# Shaping a nanobody against the Sin1 CRIM domain

The surface this nanobody covers is mostly loops, with a hydrophobic patch set among acidic and basic side chains. It belongs to the CRIM domain of Sin1, a subunit of target of rapamycin complex 2 in *Schizosaccharomyces pombe*. All structures and binding effects here are computed, not measured.

Target sequence: TSALRALLEHKENSSQNGPLAENFATFSGHAESNALRLNIYFPSSESPSKPLFVELRKNVLVSEAIGYILLQYVNQQLVPPIEDEAQNPNYWNLRIVEDDGELDEDFPALDRVGPLSKFGFDAFALVKATPAQIKENQ

Starting nanobody: QVQLVESGGGLVQPGGSLRLSCAASGFKFKYALMTWVRQAPGKGPEWIADITGSGKTSRDDSTKGRFTISRDNAKNTLYLQMTSLKPEDTALYYCTADVISRSSSGSLTEYRGPGTQVTVSS

Structure prediction before any mutation:
């Protein structure tokens, strides 16, 4: 029972009440009829060809979407777990994907201040930012 | 040079139908979100519908069931099929394109056509 309680407290602290949830859960489109319904690929995960379905508010910026997507990765316990330092939207970018989830090399990372709905795609990839990009994202 | 040119407008009686076209050039059409907007005299612009490059549509509830957006990526052409037209549909109809920069910024630029007039009158 002690081990079980420790596990429950860890799960609560790491996903539902953490800084990602406090800052980004508000961007959920779950209850909205006009939500953006997207498939998100994670090339750095153990299942890079398997997308995660997410629902976002229609009016989100790319930067806000990145934070919410990162929250979903953590909440769904995708593997490998993202280290605490990288649970920061500035460590990630969104990229356009082809039909099979592979990165579309014709396009750079999306402008973080752009409204996501205006890019006109129903799938993206969350990719690690380079050290130079992390500096630019801050 | 980006160019959007609408056509297919005109005078039509209530209950009639029209098909508007928007011919596009100067950008990669299939990668752009395309939108129909209308503006009646003395009123602000009114969003009607948009369509992604893959064909996913969103539309305004007020014209639901009467107006259908579509696109033909091979012809670089956007369409609006209008049925059951009413006098309150009288407006200038124009298309817009949100074009993604292929530079390192990944930003968007919105382009707008001059529009085609639709007049619904008996």
């Amino acid at each position: 029972t002690s081990a079980l309680r420790a596990l429950l407290e860890h799960k609560e602290n790491s996903s539902q009440n953490g800084p990602l949830a406090e800052n980004f859960a508000t961007f959920s489109g779950h209850a909205e009829s006009n939500a953006l319904r997207l498939n998100i690929y994670f090339p750095s995960s153990e299942s890079p060809s398997k997308p995660l379905f997410v629902e976002l508010r229609k009016n989100v910026l790319v930067s806000e979407a990145i934070g919410y997507i990162l929250l979903q990765y953590v909440n769904q316990q995708l593997v490998p777990p993202i280290e605490d330092e990288a649970q920061n939207p500035n460590y990630w970018n969104l990229r356009i994907v082809e039909d099979d989830g592979e990165l579309d090399e014709d396009f750079p990372a999306l402008d973080r201040v752009g409204p996501l709905s205006k890019f006109g795609f129903d799938a993206f990839a969350l990719v690690k930012a380079t050290p130079a990009q992390i500096k630019e994202n801050q | 040079q980006v160019q959007l040119v609408e056509s297919g407008g005109g005078l039509v009686q209530p209950g009639g139908s029209l098909r508007l076209s928007c011919a596009a050039s100067g950008f990669k059409f299939k990668y752009a979100l395309m939108t129909w907007v209308r503006q009646a005299p003395g009123k602000g612009p009114e969003w009607i519908a948009d369509i992604t490059g893959s064909g996913k549509t969103s539309r305004d509830d007020s014209t639901k069931g009467r107006f259908t957006i579509s696109r033909d990526n091979a012809k670089n052409t956007l369409y609006l099929q209008m049925t059951s037209l009413k006098p309150e549909d009288t407006a200038l109809y124009y298309c817009t394109a949100d074009v993604i920069s292929r530079s390192s910024s990944g930003s968007l630029t919105e382009y707008r056509g001059p529009g085609t007039q639709v007049t619904v009158s008996s």

Residues are numbered sequentially along each chain, not by an antibody scheme. The binder engages through its three loops, CDR1, CDR2 and CDR3. Each variant is made from the current lead, initially the starting nanobody, and its substitutions carry forward only if it takes the lead.

## D98Y and S101L

In CDR3, D98 forms a salt bridge with target K118, and S101 grazes target P108. How does this variant bind compared with the current lead?

Result: It is predicted to bind more weakly. Y98 lies against target K118 and hydrogen-bonds to it, while L101 finds no lasting contact. The bulky ring may be a poor exchange for the salt bridge, though neither substitution is tested alone.

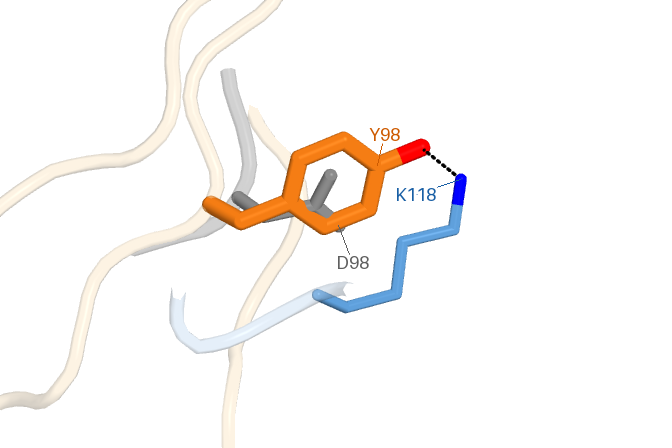
D98Y beside target K118, with the old side chain gray, the new one orange and the target's residues blue. Each close-up shows one of several predicted models, with close polar atoms joined by dashes; the description keeps to bonds found in a majority of the models.

## L33T, T52N and I100L

L33 in CDR1 touches target K118 and G120, T52 in CDR2 touches target G120, and I100 in CDR3 meets the target's hydrophobic patch of I96, F107, F119 and F121. Is this variant predicted to bind more strongly?

Result: No, it appears weaker in the prediction. T33 hydrogen-bonds to the target backbone and N52 to target D122, while L100 trades target F121 for L110. The added hydrogen bonds may not repay the altered hydrophobic fit.

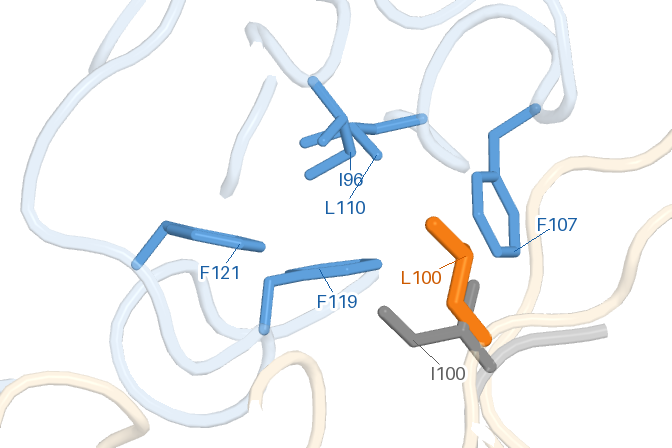
I100L among target I96, F107, L110, F119 and F121.

## L33S, G106K and L108Q

L33 and CDR3's L108 both rest on target K118, and L108 also meets target F119. G106 makes a backbone hydrogen bond with target D111. What would happen with these substitutions?

Result: Predicted binding would weaken greatly. The binder cannot be placed reliably, so its new contacts are unknown. Making both leucines polar may remove too much hydrophobic surface.

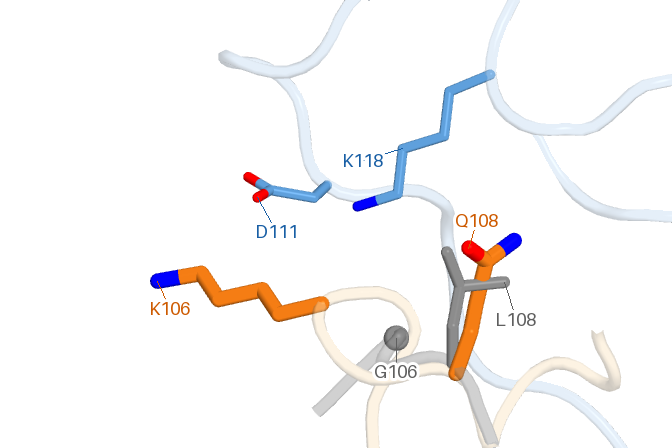
G106K and L108Q near target D111 and K118, with the old binder laid onto the new pose.

## K56E and R102P

K56 in CDR2 hydrogen-bonds to the backbone of target R37 and leans on target D122. R102 in CDR3 forms a salt bridge with target D106. What do these substitutions do to the interaction?

Result: Nothing notable; the modelled interaction holds. E56 brings a like charge near target D122, and P102 only brushes the target. New salt bridges from binder K28 and K30 to target D104 and D99 may compensate.

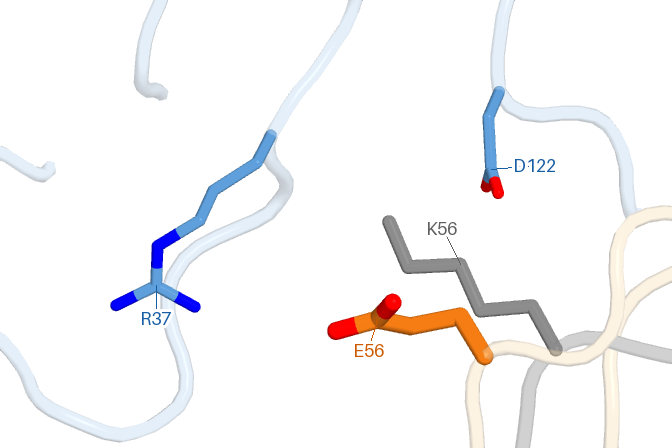
K56E near target R37 and D122.

## S58D and S104Y

S58 in CDR2 hydrogen-bonds to target K58, while S104 in CDR3 skims target P108. Is this variant a stronger binder?

Result: No, it is expected to bind about as well. D58 forms a salt bridge with target K58, and Y104 remains peripheral. The charge pair may offer little beyond the hydrogen bond it replaces.

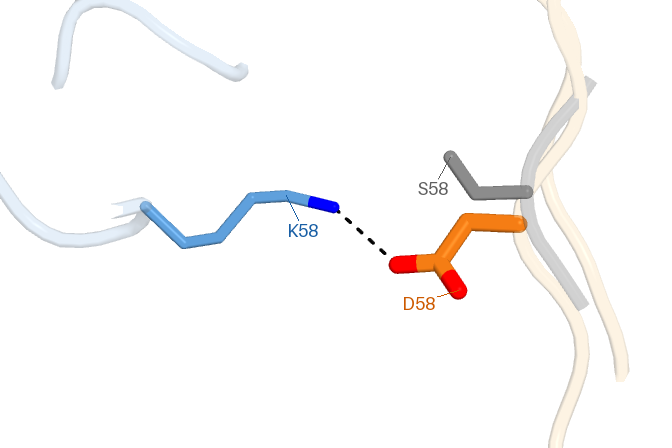
Binder S58D beside target K58.

## K56D and S103A

K56 meets target R37 and D122, and S103 in CDR3 lightly touches target P108. How is binding affected?

Result: Hardly at all, by the prediction. D56 has no lasting target contact, and A103 stays marginal. Binder K28 and K30 again gain salt bridges, perhaps offsetting the loss.

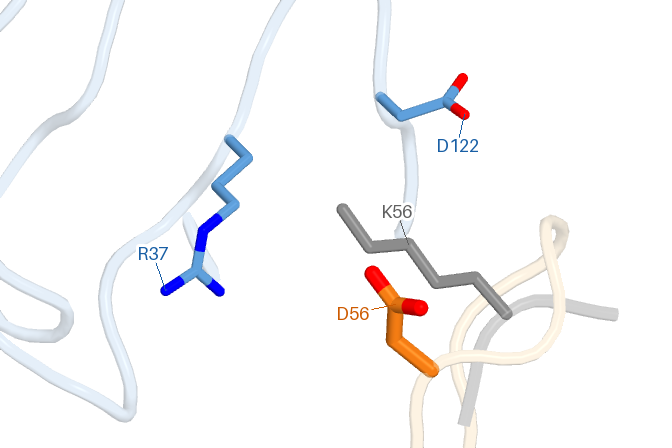
K56D with target R37 and D122.

## K56Q and L108Q

K56 reaches target R37 and D122, while L108 lies against target K118 and F119. How does a variant with glutamine at both positions compare with the current lead?

Result: Its computed binding is about the same. Q56 keeps the bond to target R37's backbone and adds one to target D122. Q108 retains leucine's partners, suggesting that its methylene groups can supply similar packing.

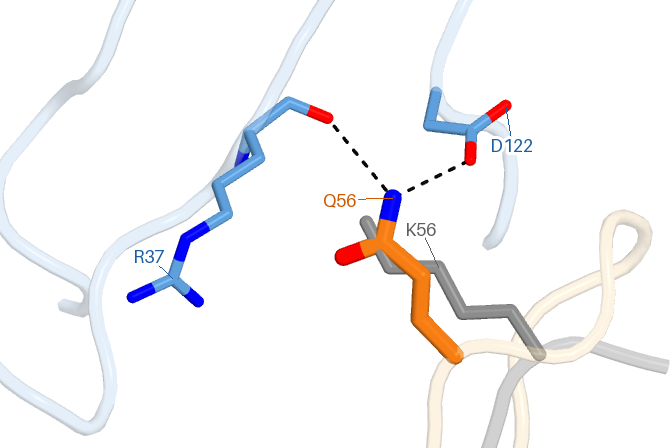
K56Q next to target R37 and D122.

## D98A and S104Y

D98 pairs with the charge of target K118, and S104 just reaches target P108. Is stronger binding predicted?

Result: No, the prediction is weaker binding. A98 scarcely reaches target K118, and Y104 only skims the surface. Since S104Y was tolerated alongside S58D, the lost hold on the lysine is the likelier cause.

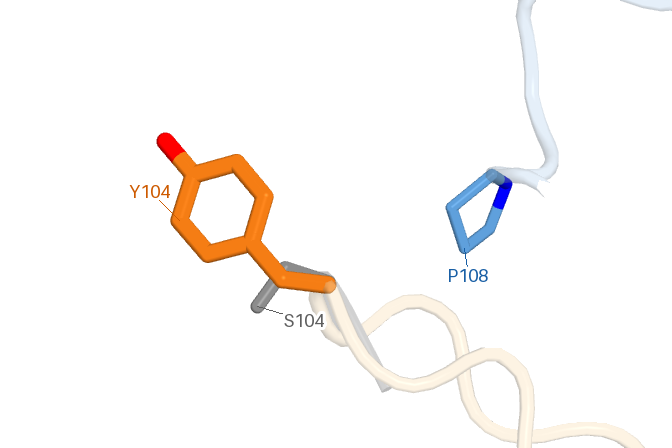
S104Y beside target P108.

## L33Y and S103V

L33 sits against target K118 and G120, while S103 grazes target P108. Suppose both grow larger: what happens to binding?

Result: It would probably weaken, according to the prediction. Y33 touches target S117 and K118 but loses G120, and V103 makes no persistent contact. Tyrosine may be too large to sit as leucine does.

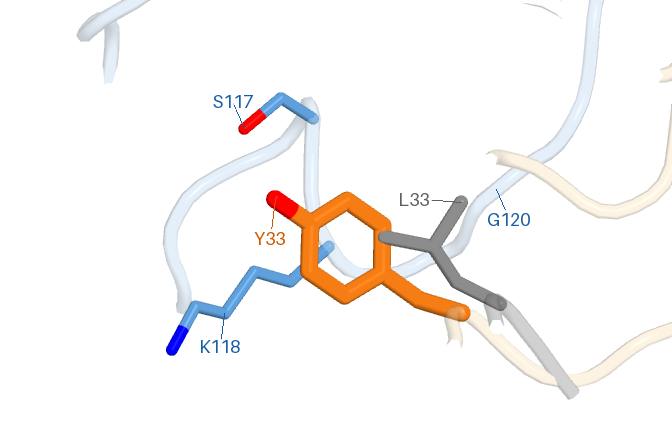
L33Y with target S117, K118 and G120.

## R102P and S105A

R102 pairs with target D106, and S105 in CDR3 brushes target A109, L110 and D111. What does this pair do to the interaction?

Result: It loosens the modelled interaction. P102 loses the salt bridge, and A105 stays peripheral. Proline may also constrain the loop, but it was tolerated alongside K56E, so any cost seems to depend on context.

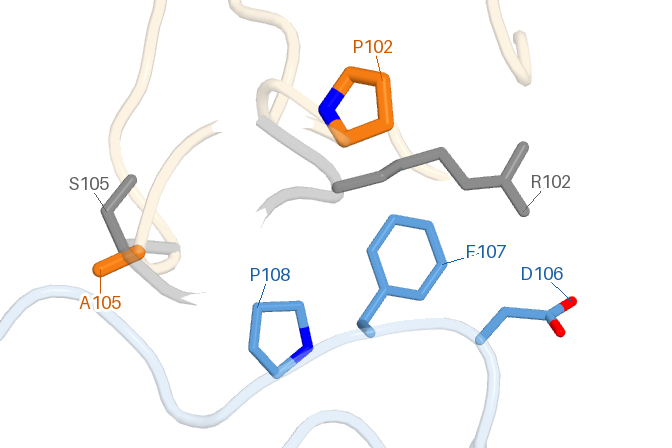
S105A and R102P near target D106, F107 and P108.

## L33E, S104Y and L108N

L33 contacts target K118 and G120, L108 contacts target K118 and F119, and S104 skims target P108. Is this variant a stronger binder?

Result: No, it is predicted to be far weaker, with no dependable bound arrangement from which to read contacts. Both leucines have again turned polar, which suggests that their nonpolar contact around target K118 matters.

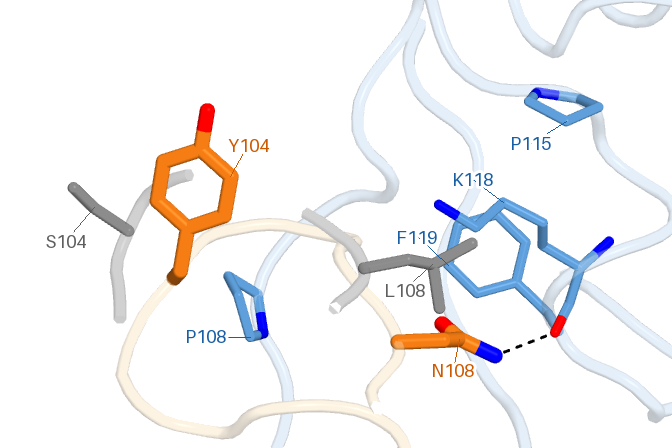
L108N and S104Y with target P108, P115, K118 and F119.

## K56S, I100V and S105T

K56 meets target R37 and D122, I100 occupies the hydrophobic patch, and S105 grazes target A109 to D111. How is binding affected?

Result: Positively, in the prediction, and this variant becomes the current lead. S56 hydrogen-bonds to target D122, V100 rests on target F107 and F119, and T105 remains marginal. Binder R102 gains contact with target F107, and G106 adds a backbone bond to target A109. The smaller valine may let CDR3 settle closer, though no single substitution can take the credit.

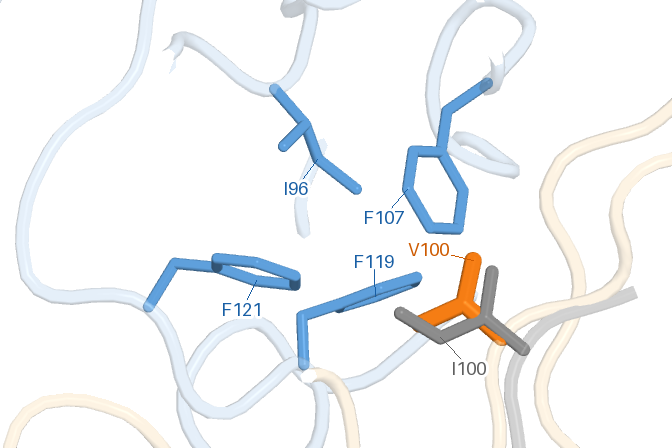
I100V among target I96, F107, F119 and F121.

## A32S and D98A

A32 in CDR1 has no lasting target contact, while D98 lies against target K118 and pairs with its charge. How does this variant compare with the current lead?

Result: It is predicted to bind more weakly. S32 also lacks a partner, and A98 hardly reaches the lysine. This second decline with D98A suggests that alanine is too short here.

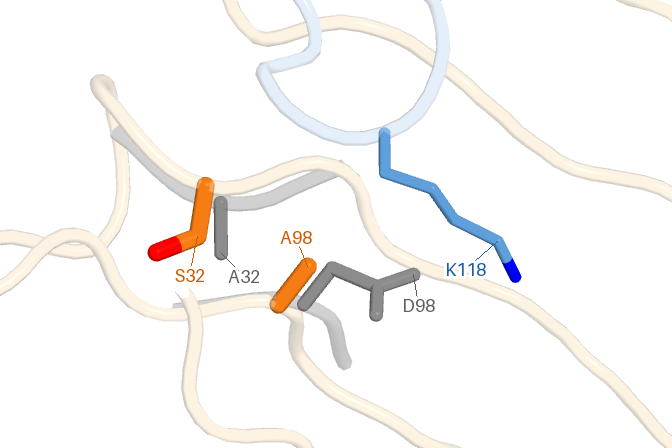
D98A and A32S with target K118.

## T52N and S56K

T52 touches target G120, and S56 hydrogen-bonds to target D122. Is this variant predicted to bind more strongly?

Result: Yes, it appears stronger in the prediction and becomes the current lead. N52 keeps the contact with target G120 and hydrogen-bonds to target D122. The restored K56 forms a salt bridge with that aspartate and regains target R37's backbone. Engaging the aspartate from both positions plausibly explains the gain.

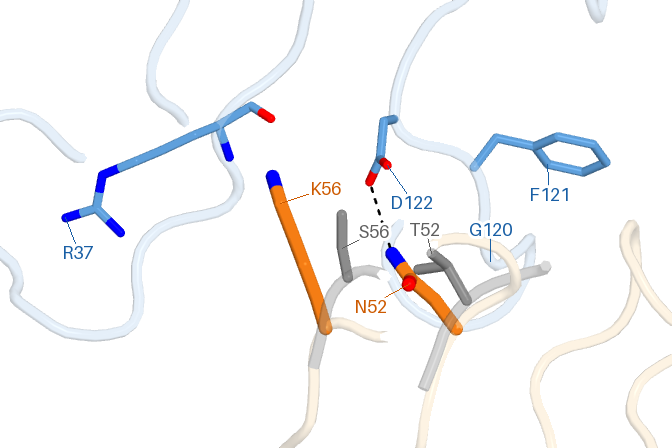
T52N and S56K near target R37, G120, F121 and D122.

## R102H, S104F and G106M

R102 lies against target D106 and F107, S104 grazes target P108, and G106 makes backbone bonds with target A109 and D111. What would happen if all three were replaced?

Result: Probably little change in computed binding. H102 touches target F107 and P108, and F104 reaches target E136. M106 keeps the backbone bonds and extends into the hydrophobic patch. Losses may cancel these gains: binder V100 leaves target F119, and binder K28 loses a salt bridge with target D106.

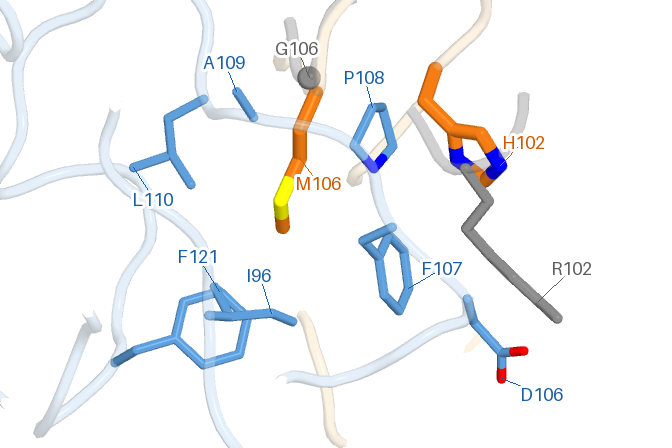
G106M and R102H among target I96, D106, F107, P108, A109, L110 and F121.

## S58D and D98L

S58 hydrogen-bonds to target K58, and D98 forms a salt bridge with target K118. What do these substitutions do to the interaction?

Result: They tighten the modelled interaction slightly, and the variant becomes the current lead. D58 pairs with target K58, L98 lies against target K118, and binder K28 gains contacts with target D104 and F107. Lysine has a long nonpolar stem, which leucine may fit better than short alanine or bulky tyrosine. S58D changed little in an earlier pairing, but neither substitution is isolated.

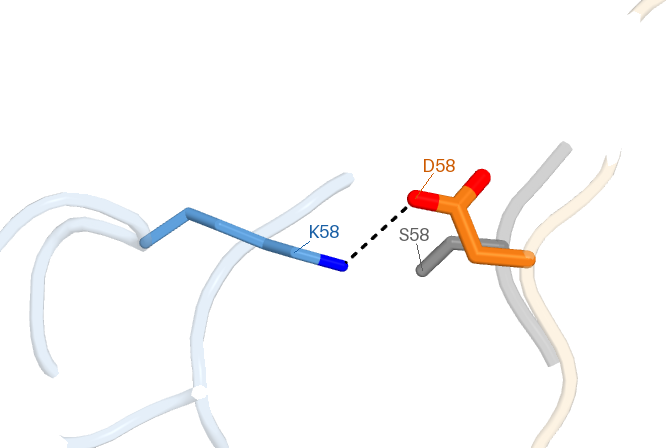
Binder S58D with target K58.

## N52S, V100L and R102P

N52 engages target G120 and D122, V100 meets target I96, F107 and F119, and R102 rests on target F107. Is this variant a stronger binder?

Result: No, it is predicted to be far weaker. S52 loses the bond to target D122, P102 leaves target F107, and L100 additionally reaches target L110. Binder K56 also loses its bond to target R37's backbone. Disturbing CDR2 and CDR3 together may explain the size of the drop.

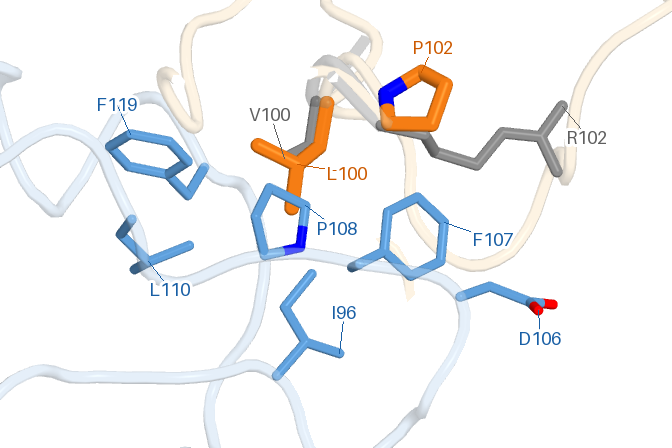
V100L and R102P near target I96, D106, F107, P108, L110 and F119.

## What this target wants from a binder

The best design carries T52N, S58D, D98L, I100V and S105T. It is predicted to bind far better than the start, with a confidently modelled interface.

Final sequence: QVQLVESGGGLVQPGGSLRLSCAASGFKFKYALMTWVRQAPGKGPEWIADINGSGKTDRDDSTKGRFTISRDNAKNTLYLQMTSLKPEDTALYYCTALVVSRSSTGSLTEYRGPGTQVTVSS

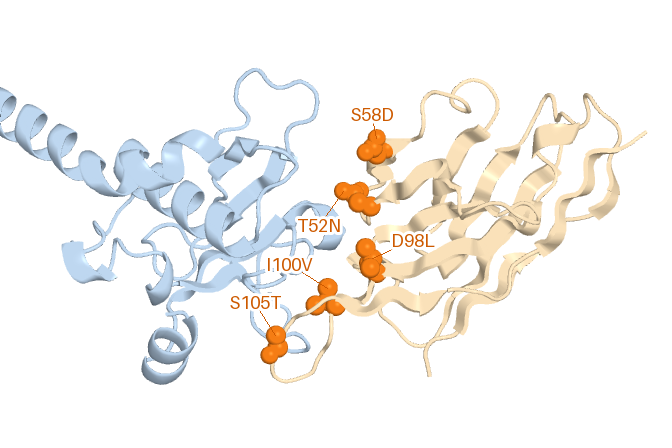
The whole final complex, with the target pale blue, the binder pale orange and side chains that differ from the start as orange spheres.

The predictions favor a closely fitted hydrophobic center. Binder Y31 and V100 cover the patch around target F107, while leucines at binder positions 33, 98 and 108 gather around target K118.

Around that center, they favor complementary polar groups: binder N52 and K56 for target D122, binder D58 for target K58, and binder K28 for target D104 and D106. Position 56 is nevertheless tolerant, and serine also serves at 58. Backbone bonds from binder G53 to target G120, and from binder G106 to target A109 and D111, complete the fit. Binder positions 103 and 104 lie at the margin, where extra bulk shows no clear benefit.

The predictions most strongly disfavor variants that make binder positions 33 and 108 polar together, and the combination of N52S, V100L and R102P. Variants that replace L33, put alanine or tyrosine at 98, or put leucine at 100 all fare worse, and proline at 102 is risky. Because these substitutions come in groups, each preference is an inference from the pattern across variants.